Client: The target is the aldehyde-activating protein from Halopseudomonas oceani: MKGACLCGSVTFKIEEPIRNLYQCHCSLCRKATGAAANAATFVQRAAFHWLSGEGLITSYKRKSGFRSDFCSICGSPVPNNVSNSSMVWIPAGLLEEPVASQVSVHLHTRSAAPWERESAECIRLEGGANSLASLNNLL
The starting binder is: SEQRRFNREVAELVEKMFEVKKKYGLTVKQTVEVMEPYAKENGYSKDAFDFAAALFSVMIAHQ

Computed backbone of the complex, before any changes:
Amino acid sequence: MKGACLCGSVTFKIEEPIRNLYQCHCSLCRKATGAAANAATFVQRAAFHWLSGEGLITSYKRKSGFRSDFCSICGSPVPNNVSNSSMVWIPAGLLEEPVASQVSVHLHTRSAAPWERESAECIRLEGGANSLASLNNLL
Amino acid sequence: SEQRRFNREVAELVEKMFEVKKKYGLTVKQTVEVMEPYAKENGYSKDAFDFAAALFSVMIAHQ
Repeated sequence: MKGACLCGSVTFKIEEPIRNLYQCHCSLCRKATGAAANAATFVQRAAFHWLSGEGLITSYKRKSGFRSDFCSICGSPVPNNVSNSSMVWIPAGLLEEPVASQVSVHLHTRSAAPWERESAECIRLEGGANSLASLNNLL
Repeated sequence: SEQRRFNREVAELVEKMFEVKKKYGLTVKQTVEVMEPYAKENGYSKDAFDFAAALFSVMIAHQ
């Protein structure tokens, strides 16, 4: 399985099946992604290989042990080594092939953003709206 | 199934890691070190232990 950042400069491959996905809803993950949650997994270091762009990675680390590595060109979160483990952290959104595994656990749901919940009246479009006016009529 | 067993083993190990860390006032590193022989002695797979240790470390760091 291969993965790439948004601009394609940072690339990697994984030579083992993805076992699980999780989502973390903590405020740090929301700030690091700009999204409601950070979807990720772990793989063995022995199964993980950088293909290109490792030198373009910027790392941010807090004293708590929170770590955010990202492409210095496009800002995409990218894999990093997990402290105290033989595992590599993999942001699920960078994976270029369908992952058969489903999200099996949500972390820190007490810290989840209130706007992440869907209403019973949530509208689902298979594609984008045809126009801004069309979208405004649905909202 | 194999996936259901893996998921159960990970959940059990993470729960025990939190219990052990709190009971003995350990760091994340110390907890993982103590838990490795426990996992072997109790028949947990190495893959489940490695995944659990990573997940535990993330859960602690992401307060």

Consultant: All the structures and binding changes we discuss are computed predictions, not measurements.

Client: The first design combines Phe51Leu, Val58Ala and His62Trp. Binder residues Phe51 and Val58, in helix 3, rest on target Phe42. His62, just past that helix, sits against target Cys24, Cys26, Cys29 and Phe66 and hydrogen-bonds to the His108 backbone. Do these edits cost us binding?

Consultant: Yes, the predicted loss is large, and no reliable bound arrangement emerges. Less cover for target Phe42 or crowding at the cysteines could be responsible, but we cannot separate the edits.

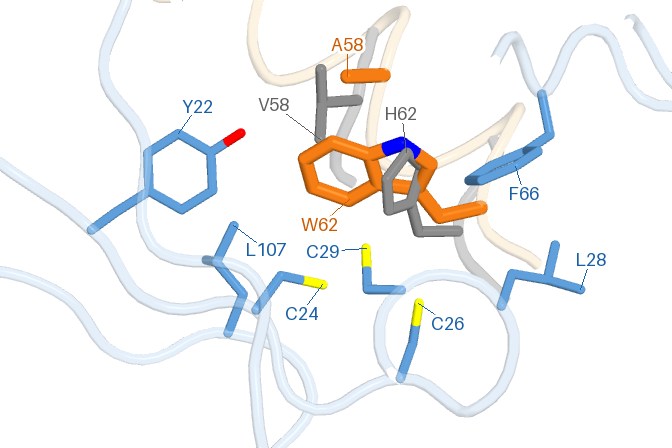
His62Trp and Val58Ala near target Tyr22, Cys24, Cys26, Cys29 and Phe66, with old side chains gray, new ones orange and target residues blue. Throughout, dashed lines are the polar contacts of just the one model drawn; the text counts only contacts that most of the models share.

Client: Next come Asn7Asp and Phe51Lys. Asn7, in helix 1, hydrogen-bonds to target Asn20, and Phe51 lies on target Phe42. Do they undermine what the starting design does well?

Consultant: Yes, predicted binding falls. Asp7 finds no steady partner, Lys51 only grazes target Met87, and helix 1 loses its hold on target Arg19 and Asn20. A charged lysine probably suits this greasy patch poorly, though either edit may contribute.

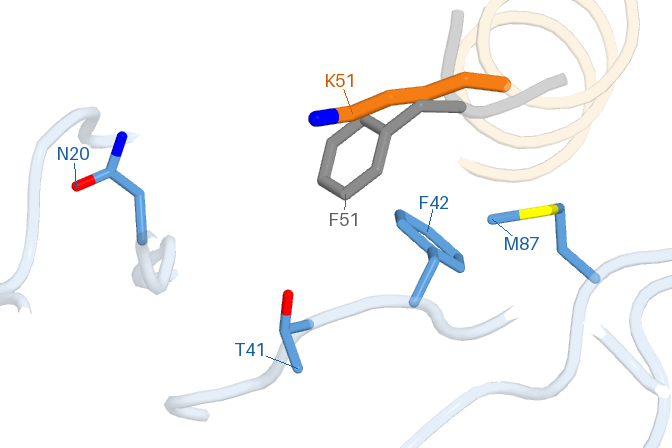
Phe51Lys beside target Asn20, Thr41, Phe42 and Met87.

Client: Is a design with Phe51Trp alone, replacing that same ring on target Phe42, a weaker or stronger partner?

Consultant: Stronger, the prediction suggests. Trp51 keeps target Phe42 and also reaches Asn20 and Met87, so the broader ring likely buries more surface. This becomes the best design so far.

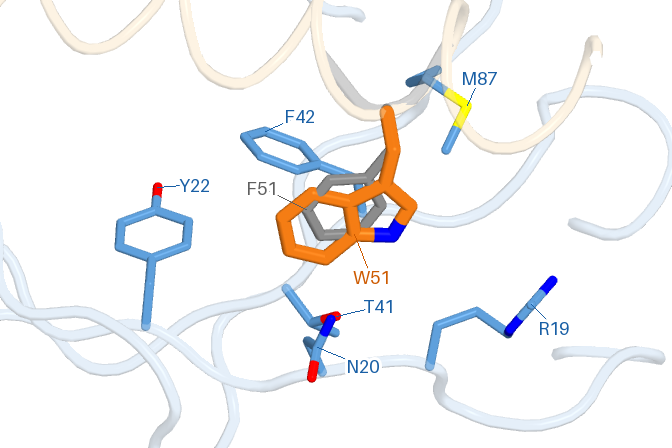
Phe51Trp among target Arg19, Asn20, Phe42 and Met87.

Client: Asp47, in helix 3, forms a salt bridge with target Arg19. Would swapping in Asp47Glu be an upgrade?

Consultant: No, computationally it is more of a wash. Glu47 keeps the bridge and leans against the arginine, which binder Gln3 now also hydrogen-bonds. Either acid apparently supplies the charge, and Asp47 stays.

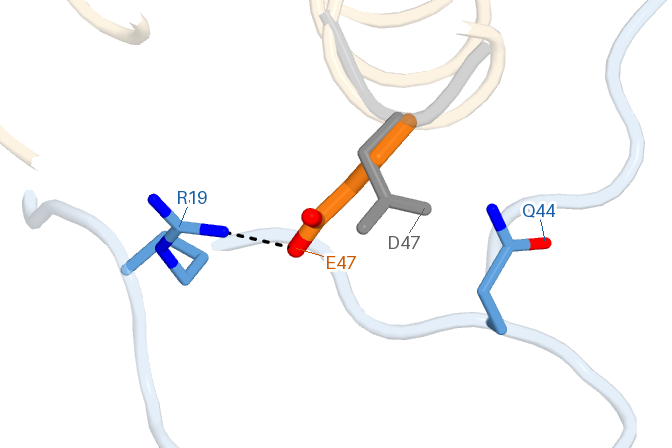
Asp47Glu near target Arg19 and Gln44.

Client: Consider Phe6Tyr, Ser57Leu and Val58Ala. Phe6, in helix 1, lies against target Arg19, Ser57 brushes the target loop from Val82 to Asn84, and Val58 meets target Phe42. Does binding improve on the best design so far?

Consultant: No, predicted binding declines. Tyr6 adds target Asn20, but Leu57 still only skims the loop, and Ala58 hardly reaches target Tyr22 and Phe42. Binder Trp51 also trades target Met87 for Tyr22 and Thr41. Shrinking position 58 may leave a gap, though that edit is not isolated.

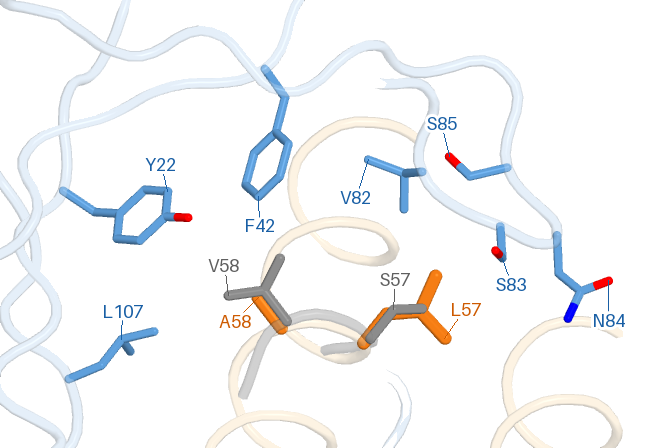
Ser57Leu and Val58Ala near target Tyr22, Phe42, Val82 and Asn84.

Client: Ala54, in helix 3, nestles against target Phe42 and Met87. Does Ala54Thr cost us anything?

Consultant: Yes, some modelled binding is lost. Thr54 adds contact with target Val82 and a hydrogen bond to Ser85, while binder His62 loses target Cys29. The branched side chain may be too bulky here, nudging the helix out of place despite the extra contacts.

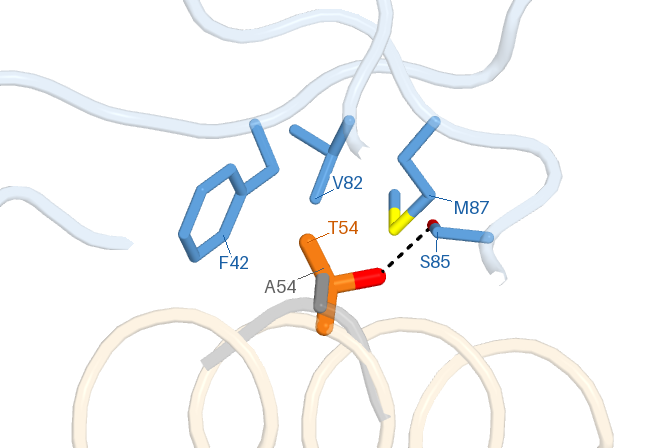
Ala54Thr among target Phe42, Val82, Ser85 and Met87.

Client: Gln3, in helix 1, hydrogen-bonds to the backbone of target Arg19, and Ala54 faces target Phe42 and Met87. Do Gln3Glu and Ala54Ile undermine the best design so far?

Consultant: Yes, severely in the prediction, which yields no trustworthy complex. Isoleucine would plausibly crowd the same spot as threonine. Glutamate also lacks glutamine's hydrogen-bond donor, so both edits are suspects.

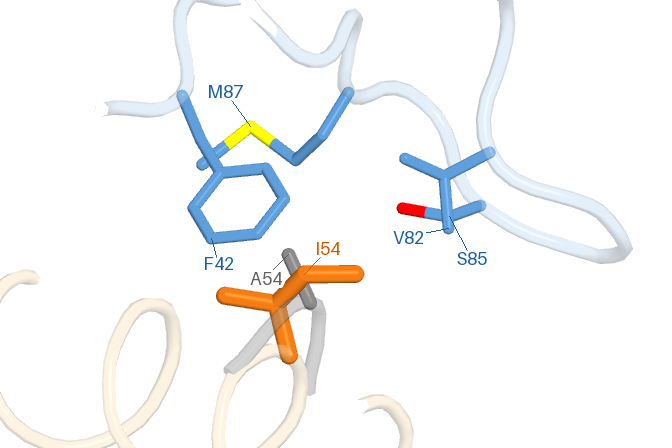
Ala54Ile with target Phe42, Val82, Ser85 and Met87.

Client: In helix 3, Asp50 hydrogen-bonds to target Gln44 and touches Met87, while Ala61 touches target Gly65 and bonds through its backbone to Ser64. Do Asp50Glu and Ala61Trp make a weaker or stronger partner?

Consultant: Stronger, it appears from the predictions. Glu50 hydrogen-bonds to target Ser85 and the Ser86 backbone while keeping Met87. Trp61 spreads over target Ser64, Gly65 and Asn84 and bonds to the Ser64 backbone. Binder Trp51 also gains a bond to the target Phe42 backbone. Longer reach into the target's loops may explain the gain, though the credit is shared. Both edits carry forward.

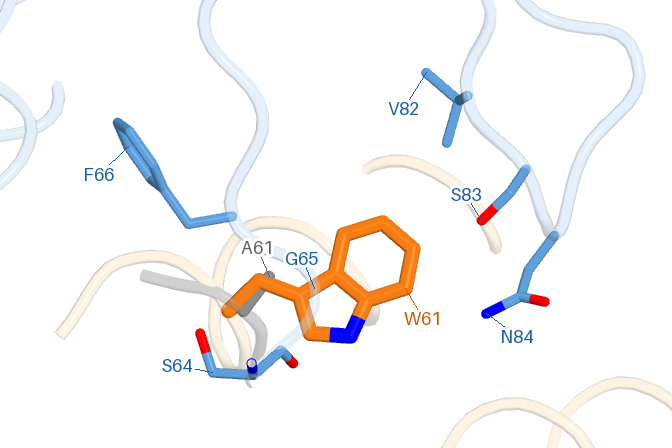
Ala61Trp beside target Ser64, Gly65, Phe66 and Asn84.

Client: Suppose we swap in Glu50Thr, Trp51Ile and Met59Ile. Glu50 holds the target's Ser85 loop, Trp51 covers target Asn20, Phe42 and Met87, and Met59 touches target Leu107 and bonds through its backbone to His108. Is that an upgrade?

Consultant: No, it is a major predicted downgrade, with no dependable binding geometry. All the replacements branch close to the backbone, which helices tend to dislike, and they give up both the acid and the broad ring. Their individual shares are unknown.

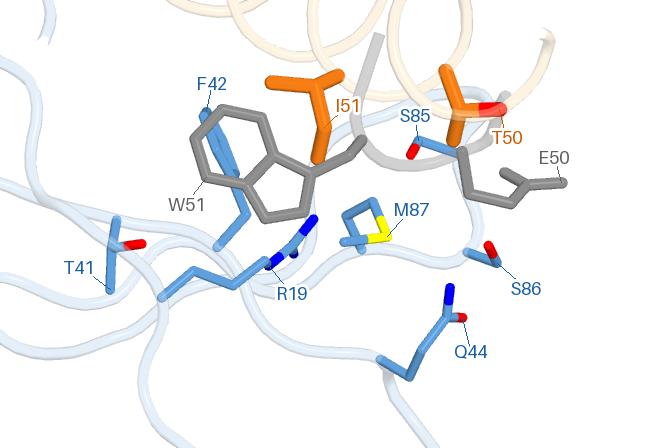
Trp51Ile and Glu50Thr near target Phe42, Ser85, Ser86 and Met87.

Client: Gln63, the binder's last residue, lightly brushes target Cys26, Ser27 and Leu28. Does Gln63Tyr improve binding?

Consultant: No, computed binding declines. Tyr63 settles on target Leu28, but binder Glu50 loses its bonds to target Ser85 and bonds to Gln44 instead. A gain at the tip may shift the helix at a cost elsewhere.

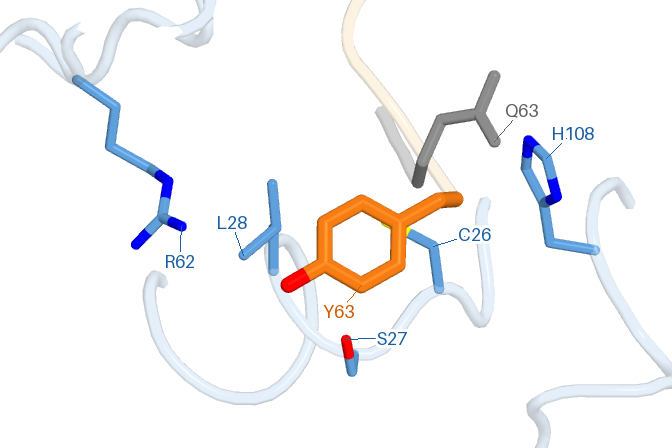
Gln63Tyr near target Cys26, Ser27, Leu28 and His108.

Client: Val32, in helix 2, grazes target Asn84, Glu50 bonds to the target's Ser85 loop, and Leu55 rests on target Phe42 and Leu107. Do Val32Leu, Glu50Met and Leu55Val cost us binding?

Consultant: Yes, a great deal is predicted to go. Leu32 remains marginal, Met50 keeps only target Met87, and Val55 scarcely reaches Phe42. Losing the loop's hydrogen bonds and some hydrophobic cover together is the likely cause.

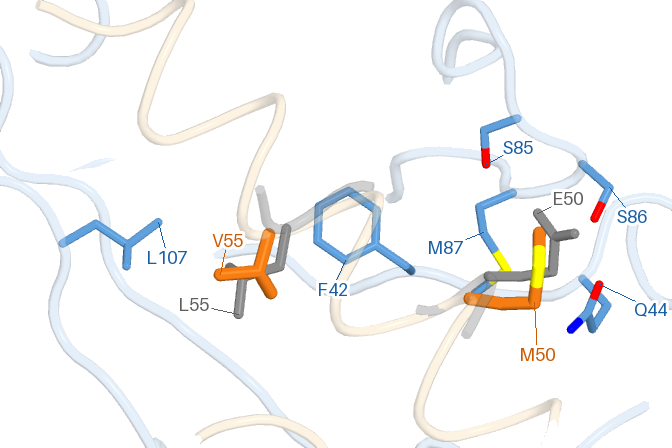
Glu50Met and Leu55Val with target Phe42, Ser85, Met87 and Leu107.

Client: Glu2 has no steady partner, Gln3 bonds to the target Arg19 backbone, and Glu50 engages target Ser85, Ser86 and Met87. Do Glu2Gln, Gln3Leu and Glu50Leu undermine the best design so far?

Consultant: Yes, modelled binding weakens. Gln2 stays free, and Leu3 lies against target Arg19 without the bond. Leu50 keeps its backbone bond to target Ser85 and its contact with Met87. The leucine side chains cannot hydrogen-bond, which probably matters at one or both sites.

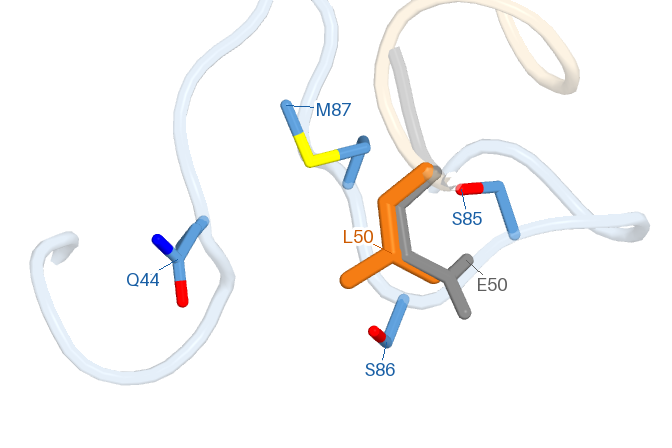
Glu50Leu near target Gln44, Ser85, Ser86 and Met87.

Client: Now take Glu2Leu, Glu50His and Leu55Lys, replacing the free Glu2, the acid at the target's Ser85 loop and the leucine on target Phe42 and Leu107. Is that a weaker or stronger partner?

Consultant: Much weaker, as predicted binding goes. Leu2 makes no lasting contact, and His50 retains most of glutamate's contacts, but Lys55 only skims target Phe42 and Val105. Binder Gln3 and Trp51 lose their bonds to the target backbone. A charge on the hydrophobic patch is a plausible culprit, though not an isolated one.

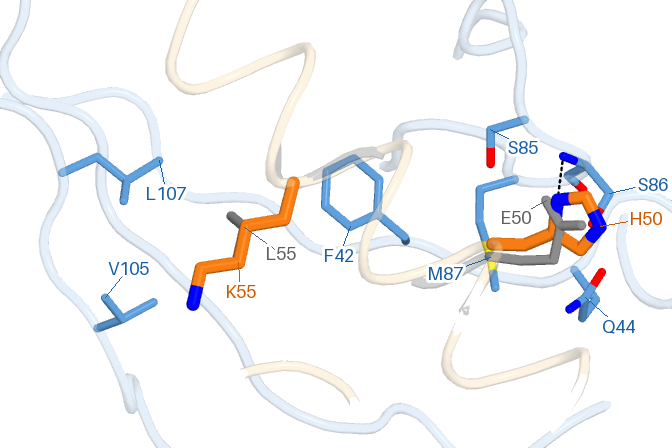
Glu50His and Leu55Lys near target Phe42, Ser85, Val105 and Leu107.

Client: Arg4 in helix 1 and Glu36 in helix 2 have no steady target contacts, and Asp47 now hydrogen-bonds to target Gln44. Would Arg4Lys, Glu36Arg and Asp47Glu be an upgrade?

Consultant: Yes, a predicted upgrade, and all three carry forward. Lys4 remains free, and Arg36 just brushes target Asn84. Glu47 touches target Gln44 and forms a salt bridge with Arg19, though it nears the like-charged Glu16. Binder Glu2 also pairs with target Arg19, and Val32 closes on Asn84. Charge pairing may help, but Asp47Glu alone made little difference earlier, so no single edit earns the credit.

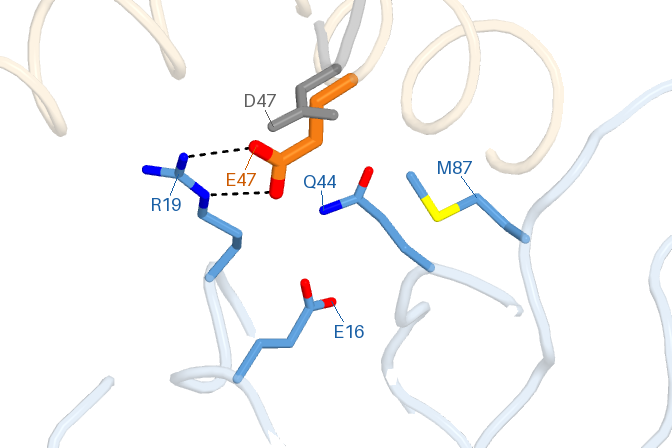
Asp47Glu among target Glu16, Arg19, Gln44 and Met87.

Client: Phe6 lies against target Arg19. Compared with the new best design so far, does Phe6Leu improve binding?

Consultant: No, predicted binding drops. Leu6 still touches the arginine, but binder Glu2 and Gln3 lose their polar links to it. The flat ring may help hold it in position for those neighbours.

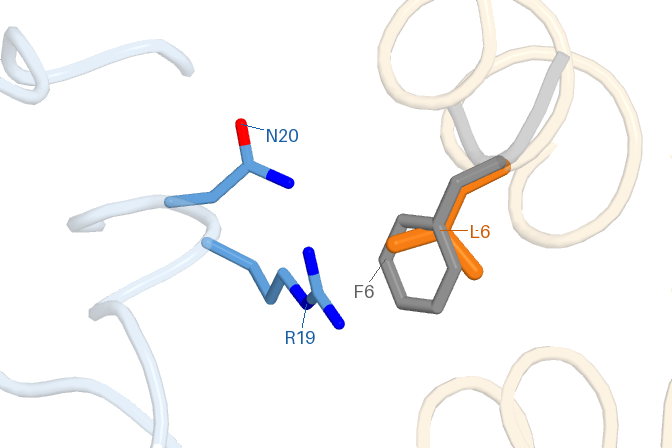
Phe6Leu beside target Arg19 and Asn20.

Client: Trp51 now spans target Arg19, Asn20, Phe42 and Met87 and bonds to the Phe42 backbone. Does Trp51His cost us anything?

Consultant: Yes, the computed loss is large. His51 touches only target Phe42 and Met87, without the backbone bond. A smaller, more polar ring apparently cannot fill this site.

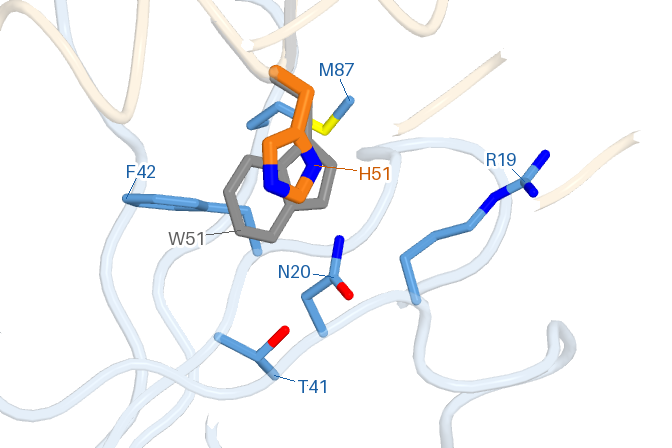
Trp51His among target Arg19, Asn20, Phe42 and Met87.

Client: Does Phe6Gln, replacing the ring on target Arg19, undermine the best design so far?

Consultant: Yes, expected binding is lower. Gln6 hydrogen-bonds to target Arg19, but the arginine loses its salt bridge with binder Glu2, its backbone bond with Gln3 and its contact with Trp51. As with leucine, removing the ring seems to unsettle this cluster.

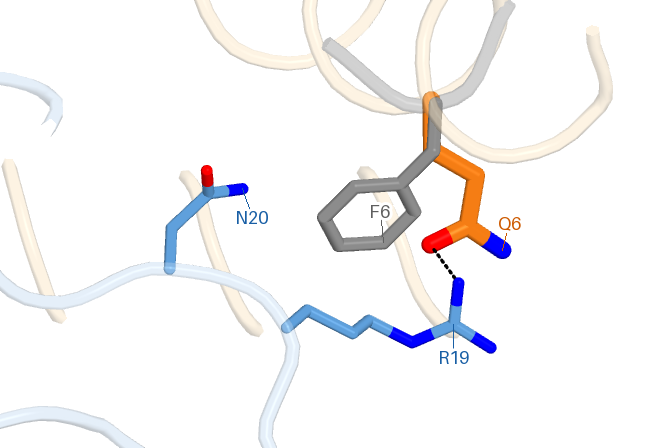
Phe6Gln beside target Arg19 and Asn20.

Client: Phe6 rests on target Arg19, and Ala54 on target Phe42, Val82 and Met87. Do Phe6Leu and Ala54Gly make a weaker or stronger partner?

Consultant: Far weaker, the predictions indicate. Both new residues make only glancing contact, and binder Glu2 and Gln3 again release target Arg19. The drop exceeds that of Phe6Leu alone, suggesting that glycine adds harm by leaving a hollow or loosening the helix.

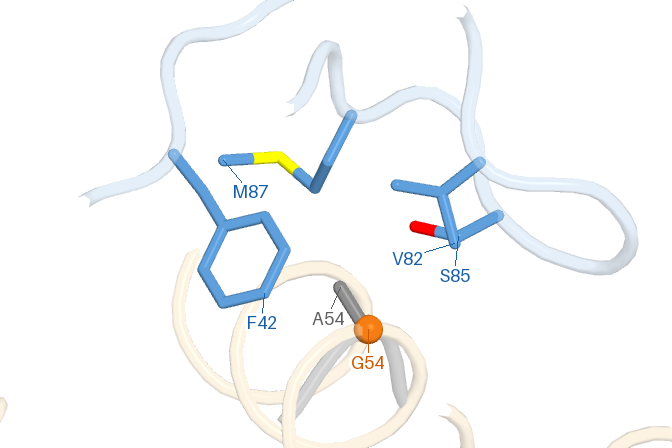
Ala54Gly near target Phe42, Val82, Ser85 and Met87.

Client: Which design is best overall?

Consultant: The one carrying Arg4Lys, Glu36Arg, Asp47Glu, Asp50Glu, Phe51Trp and Ala61Trp. It is predicted to bind far better than the start, with a confidently modelled interface: SEQKRFNREVAELVEKMFEVKKKYGLTVKQTVEVMRPYAKENGYSKEAFEWAAALFSVMIWHQ

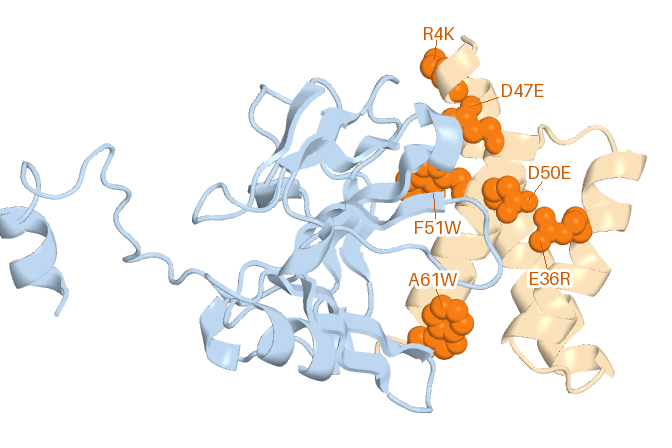
The whole final complex, with the target pale blue, the binder pale orange and side chains that differ from the start as orange spheres.

Client: What does this target want from a binder?

Consultant: The predictions favor a hydrophobic face on helix 3 covering target Phe42, Met87 and Leu107. That means a broad tryptophan at binder position 51, a snug alanine at 54, and Leu55, Val58 and Met59 alongside. Around it, they favor Glu50 bonding to the target's Ser85 loop, Trp61 over target Ser64 and Gly65, and His62 against the target's cysteines. Support is firmest at 51 and 54, since the others changed only in combination.

Target Arg19 is best served by the binder's Phe6 ring, with acids at 2 and 47 and Gln3 nearby, while Asn7 bonds to target Asn20. The predictions argue against smaller or charged residues on the hydrophobic face, anything larger or smaller than alanine at 54, greasy replacements at 50, and new contacts that come at the expense of established ones.